The target was a helix-turn-helix transcriptional regulator from Eggerthellaceae.

Target sequence: MNGDFKIGLGTAIRMRRAKANLKKEQFALMVGINRLTLRKIESGTANPQLDVLLKIANGLDVPISTLFFEGEALAREFAEKRPFA

Starting antibody Fv (heavy chain H: and light chain L:, each numbered sequentially; target residues carry no prefix): VH: QVQLVQSGAEVKKPGSSVKVSCKASGGSFSSRTISWVRQAPGQGLEWMGGIFTLFGAANYAQKFQGRVTITADESTSTAYMELSSLRSEDTAVYYCARRGRYNRGGIELFRRTLDIWGQGTTVTVSS VL: QSALTQPASVSASPGQSITISCTGTSSDVDLLDYVSWYQQHPGKAPKLLIFDVSKRPSGVSHRFSGSKSGNTASLTISGLQAEDEADYYCASSVLIFQWVFGTGTKVTVL

All structures and effects on binding described here were computed predictions, and none was measured.

## Mutant 1: CDR-H2 and CDR-L3

The first mutant combined H:F55→S, L:L95→Q and L:F97→Y. In the starting design, the initial incumbent, H:F55 lay against the target's Q26 and L29, L:L95 against K19, and L:F97 against L22. The set was predicted to impair binding. The serine kept only Q26, the glutamine stayed on K19, and the tyrosine shifted to M30. Added polarity on a largely nonpolar patch may have been the cost, though no substitution could be singled out.

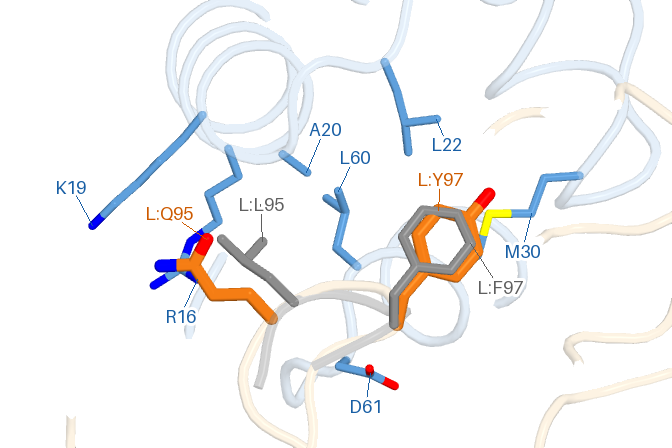
L:L95→Q and L:F97→Y near K19, L22 and M30, with old side chains gray, new ones orange and target residues blue. Throughout, dashed lines are the polar contacts of just the one model drawn; the text follows the consensus of the predictions, so the two can differ.

## Mutant 2: CDR-H3

H:R104→Y replaced an arginine that had no stable contact with the target. Predicted binding was essentially unchanged. The tyrosine made no lasting contact either, which probably explained the indifference to charge here.

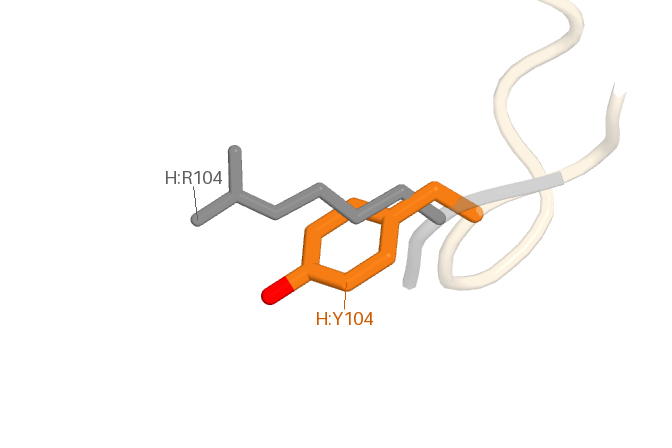
H:R104→Y, with no target residue near enough to draw.

## Mutant 3: both CDR3 loops

H:R99→P, H:F110→S and L:I96→T came together. H:R99 had formed a salt bridge with D61. H:F110 and L:I96 both rested on M30 and G59, among other residues, and their backbones hydrogen-bonded to N58 and D61, respectively. The mutant was predicted to impair binding severely, and it could not be placed reliably on the target. Losing a charge pair and nonpolar bulk at once was the likely cause.

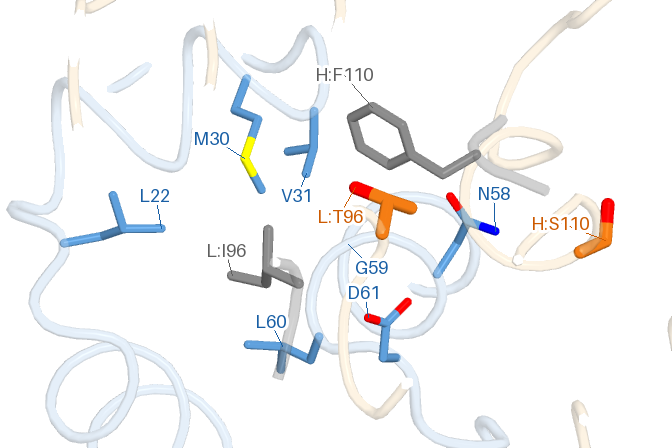
L:I96→T and H:F110→S overlaid on the incumbent's pose, near M30, N58, G59 and D61.

## Mutant 4: around D61

H:R99→S and L:S93→P altered partners of D61, which the arginine held by a salt bridge and the serine by a hydrogen bond. Binding was predicted to suffer. H:S99 made no stable contact, L:P93 merely leaned on D61, and the backbone hydrogen bond from L:I96 disappeared. The carboxylate apparently needed donors, and proline offered none.

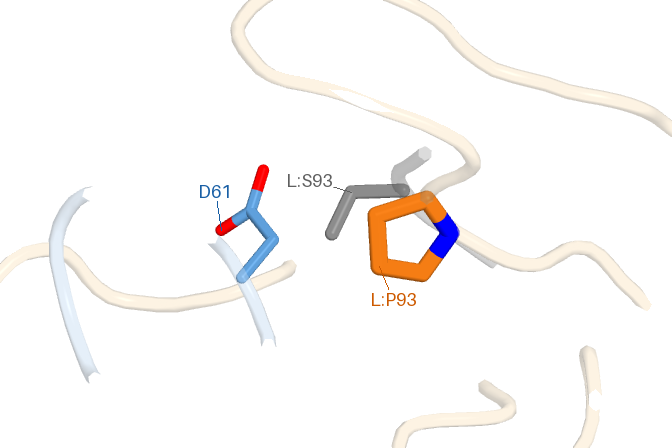
L:S93→P beside D61.

## Mutant 5: both CDR3 loops

This mutant carried H:F110→G, H:R112→F and L:F97→V. The phenylalanines had covered M30 and L22, respectively, while H:R112 had paired with D61 and hydrogen-bonded to the V62 backbone. A large impairment of binding was predicted, with no dependable model of the complex. Shrinking the rings and removing a positive charge near D61 could each have contributed.

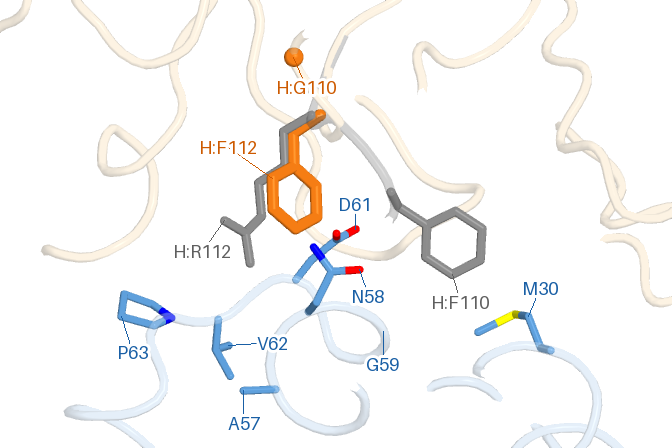
H:R112→F and H:F110→G superposed on the incumbent's pose, near M30, N58, D61 and V62.

## Mutant 6: the light chain

L:Y34→H, L:I96→L and L:F97→D changed residues that had touched P63, the surface around M30 and G59, and L22, respectively. They were predicted to impair binding greatly, leaving the binder's position uncertain. An aspartate facing nonpolar L22 was a plausible culprit, but its effect was not separated from the others.

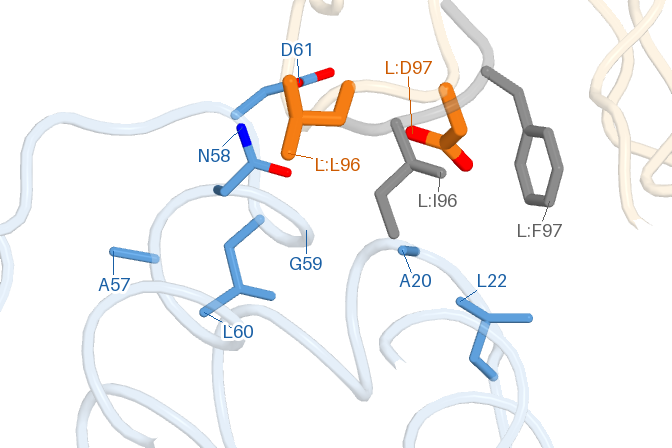
L:I96→L and L:F97→D laid over the incumbent's pose, near A20, L22, G59 and D61.

## Mutant 7: CDR-H1

H:T33→V exchanged a hydroxyl for a methyl at a position with no stable target contact. It was predicted to improve binding, and the mutant became the incumbent. The valine also stayed clear of the target. Elsewhere, H:F55 reached L22 and L:L95 reached R16, while H:F110 and L:I96 lost some packing. These shifts did not clearly explain the gain, which may have come from an indirect effect on the loops.

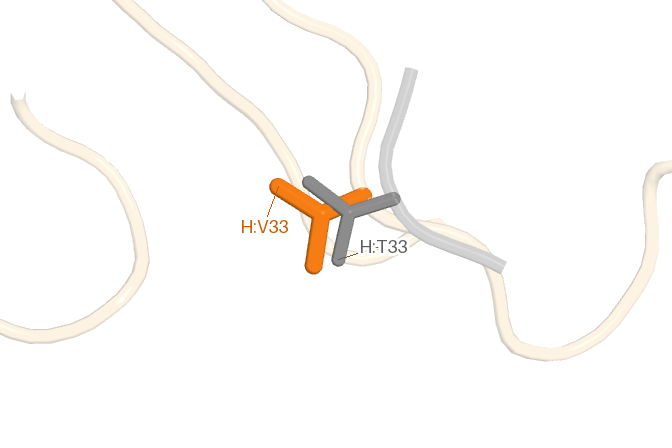
H:T33→V, with no target residue within drawing range.

## Mutant 8: both CDR3 loops

H:R99→K and L:F97→L were conservative substitutions of residues contacting D61 and L22, respectively. The prediction was for impaired binding. The lysine kept the salt bridge and the leucine still met L22, but H:F55 left L22 and H:N59 lost a hydrogen bond to the A20 backbone. Charge and hydrophobicity alone seemed insufficient, so shape probably mattered at one or both positions.

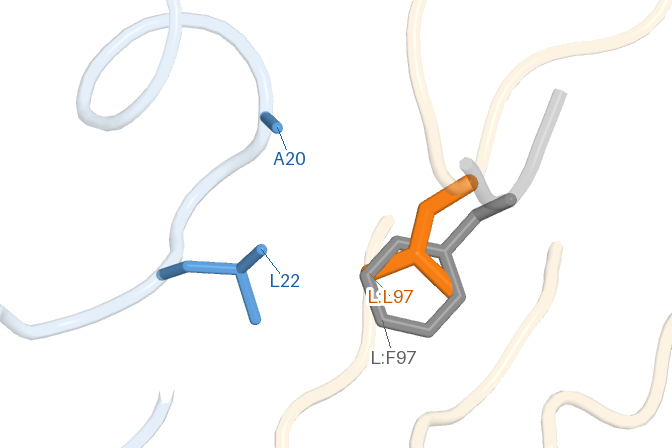
L:F97→L next to A20 and L22.

## Mutant 9: around M30

H:F52→R and H:F110→L replaced aromatic rings that both lay on M30. The pair was predicted to impair binding sharply, and no trustworthy complex emerged. Methionine packs well against aromatic faces, which a charged arginine and a smaller leucine presumably could not mimic.

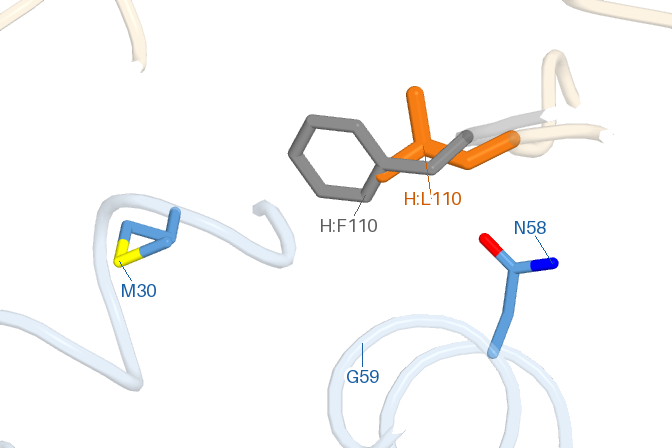
H:F110→L near M30, N58 and G59.

## Mutant 10: CDR-H3

H:I107→V, H:L109→Q and H:F110→V were made together. H:I107 had touched D51 and K55, H:L109 had touched K55 and N58, and H:F110 had covered M30. Predicted binding fell steeply, and the orientation on the target was unresolved. Smaller or more polar side chains probably covered these helical surfaces poorly. Every mutant lacking H:F110 fared this badly, although none changed it alone.

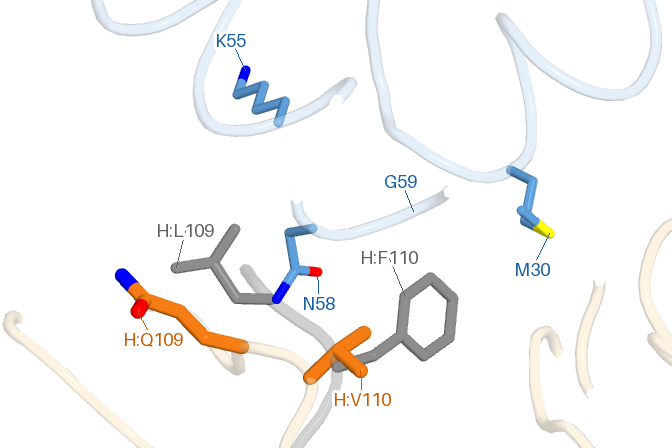
H:F110→V and H:L109→Q overlaid on the incumbent's pose, near M30, K55 and N58.

## Mutant 11: CDR-H3

H:Y102→K replaced a tyrosine that only grazed N58. The substitution was predicted to impair binding. The lysine found no stable partner, L:L95 lost contact with A20, and L:D30 gained a hydrogen bond to T66. The contacts gave no clear reason, but the ring may have supported the loop.

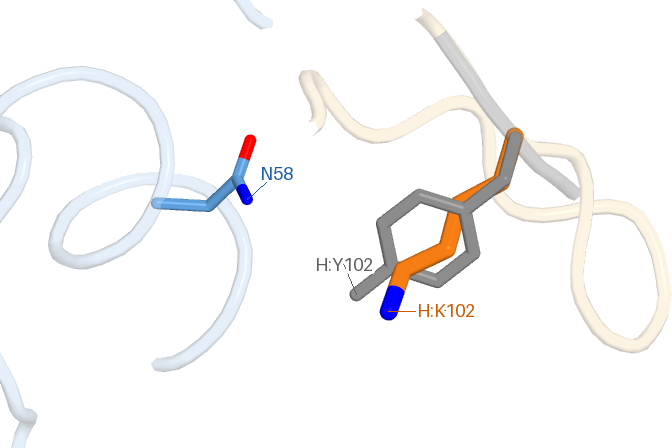
H:Y102→K near N58.

## Mutant 12: CDR-H1 and CDR-H2

H:S31→R accompanied H:F55→A. The serine had no stable contact, whereas the phenylalanine touched L22, Q26 and L29. Together they were predicted to improve binding, giving a new incumbent. H:R31 hydrogen-bonded to the L29 backbone, H:A55 retained Q26, and packing appeared between H:F52 and L29 and between H:A57 and Q26. The arginine's reach, a closer fit of CDR-H2, or both may have helped. The ring at H:55 was evidently dispensable in this setting.

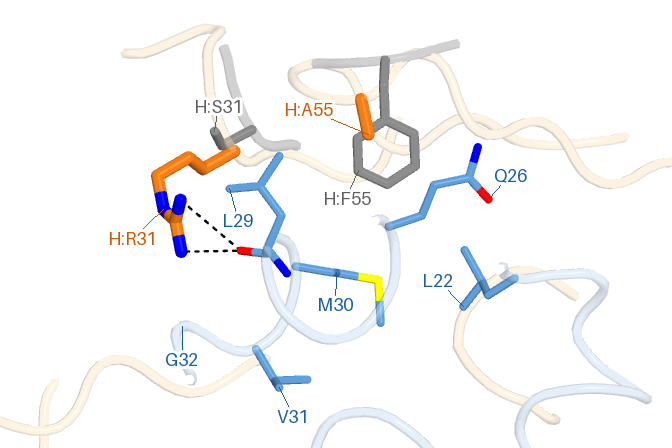
H:F55→A and H:S31→R near L22, Q26, L29 and M30.

## Mutant 13: CDR-H2

H:L54→G removed a side chain that rested on L29. This was predicted to leave binding about the same, and the incumbent stood. The glycine only brushed L29, suggesting that the leucine's contact had been worth little.

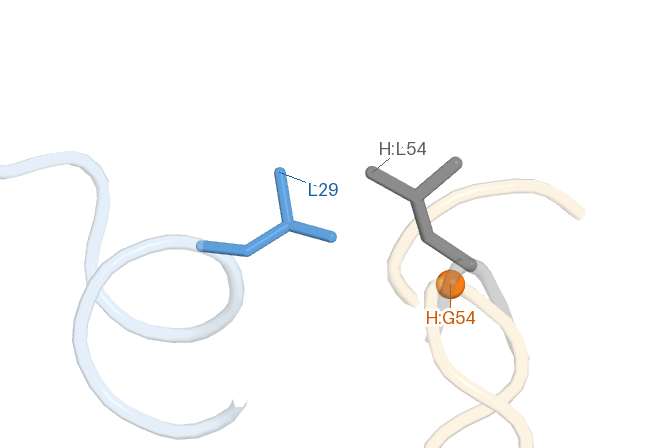
H:L54→G beside L29.

## Mutant 14: CDR-H2 and CDR-H3

H:L54→S and H:R99→N changed residues that met L29 and D61, respectively. Severely impaired binding was predicted. The serine scarcely reached L29, and the asparagine made no stable contact. Since H:54 had tolerated glycine, the lost salt bridge was the likelier cause.

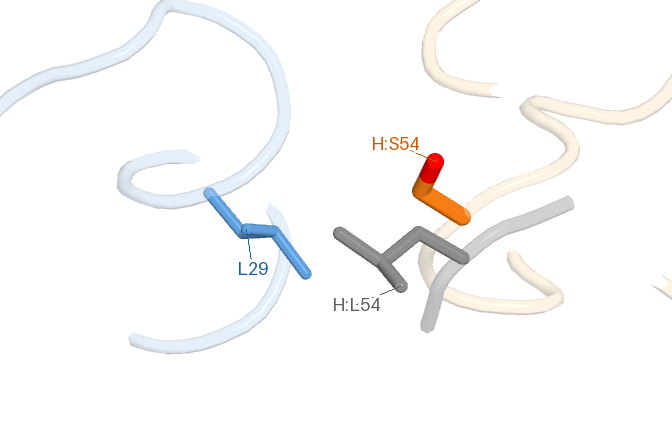
H:L54→S beside L29.

## Mutant 15: CDR-H2 and CDR-L3

This mutant joined H:T53→P, H:A58→T and L:F97→W. H:T53 had no stable contact, H:A58 skimmed N21, and L:F97 lay on L22. The combination was predicted to improve binding and replaced the incumbent. The tryptophan spread across A20, L22 and M30 and hydrogen-bonded to the A20 backbone, while the backbone of H:T58 bonded to N21. H:P53 made no stable contact but may have stiffened its loop. Indole, a broad nonpolar face with its own donor, plausibly suited this patch better than the residues tried earlier, though the credit could not be divided.

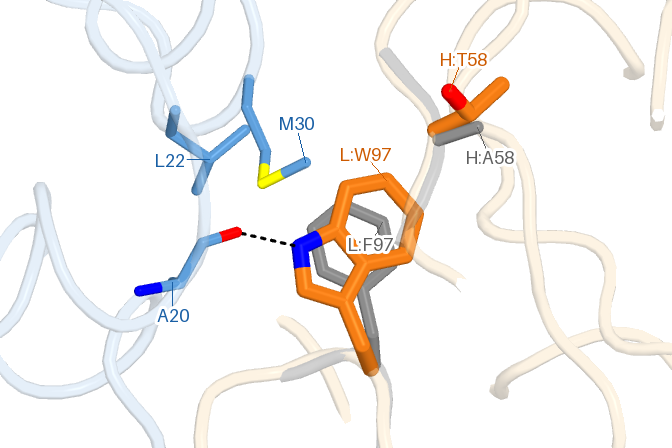
L:F97→W and H:A58→T near A20, L22 and M30.

## What the predictions favored

Mutant 15 was the best design overall, with a confidently modelled interface and far better predicted binding than the start. It carried H:S31→R, H:T33→V, H:T53→P, H:F55→A, H:A58→T and L:F97→W.

Final sequence: VH: QVQLVQSGAEVKKPGSSVKVSCKASGGSFSRRVISWVRQAPGQGLEWMGGIFPLAGATNYAQKFQGRVTITADESTSTAYMELSSLRSEDTAVYYCARRGRYNRGGIELFRRTLDIWGQGTTVTVSS VL: QSALTQPASVSASPGQSITISCTGTSSDVDLLDYVSWYQQHPGKAPKLLIFDVSKRPSGVSHRFSGSKSGNTASLTISGLQAEDEADYYCASSVLIWQWVFGTGTKVTVL

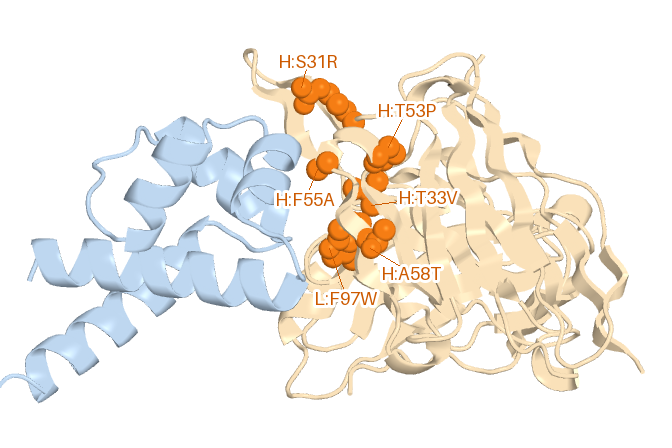
The final complex, with the target pale blue, the binder pale orange and the substituted side chains as orange spheres.

The predictions favored a binder that surrounded D61 with positive charge and hydrogen-bond donors: arginines at H:99 and H:112, serine at L:93 and the backbone of L:I96. Over A20, L22, L29 and M30 they favored large nonpolar side chains, namely phenylalanines at H:52 and H:110, isoleucine at L:96 and tryptophan at L:97. Aliphatic H:I107 and H:L109 covered K55, and small H:A55 sufficed beside Q26. Away from the main contacts, valine at H:33 and tyrosine at H:102 were preferred, while H:54 and H:104 tolerated the single substitutions tried.

The changes to avoid, on evidence mostly from combined substitutions, were replacing H:R99, even with lysine, removing other donors to D61, and shrinking or charging the aromatic residues over L22 and M30.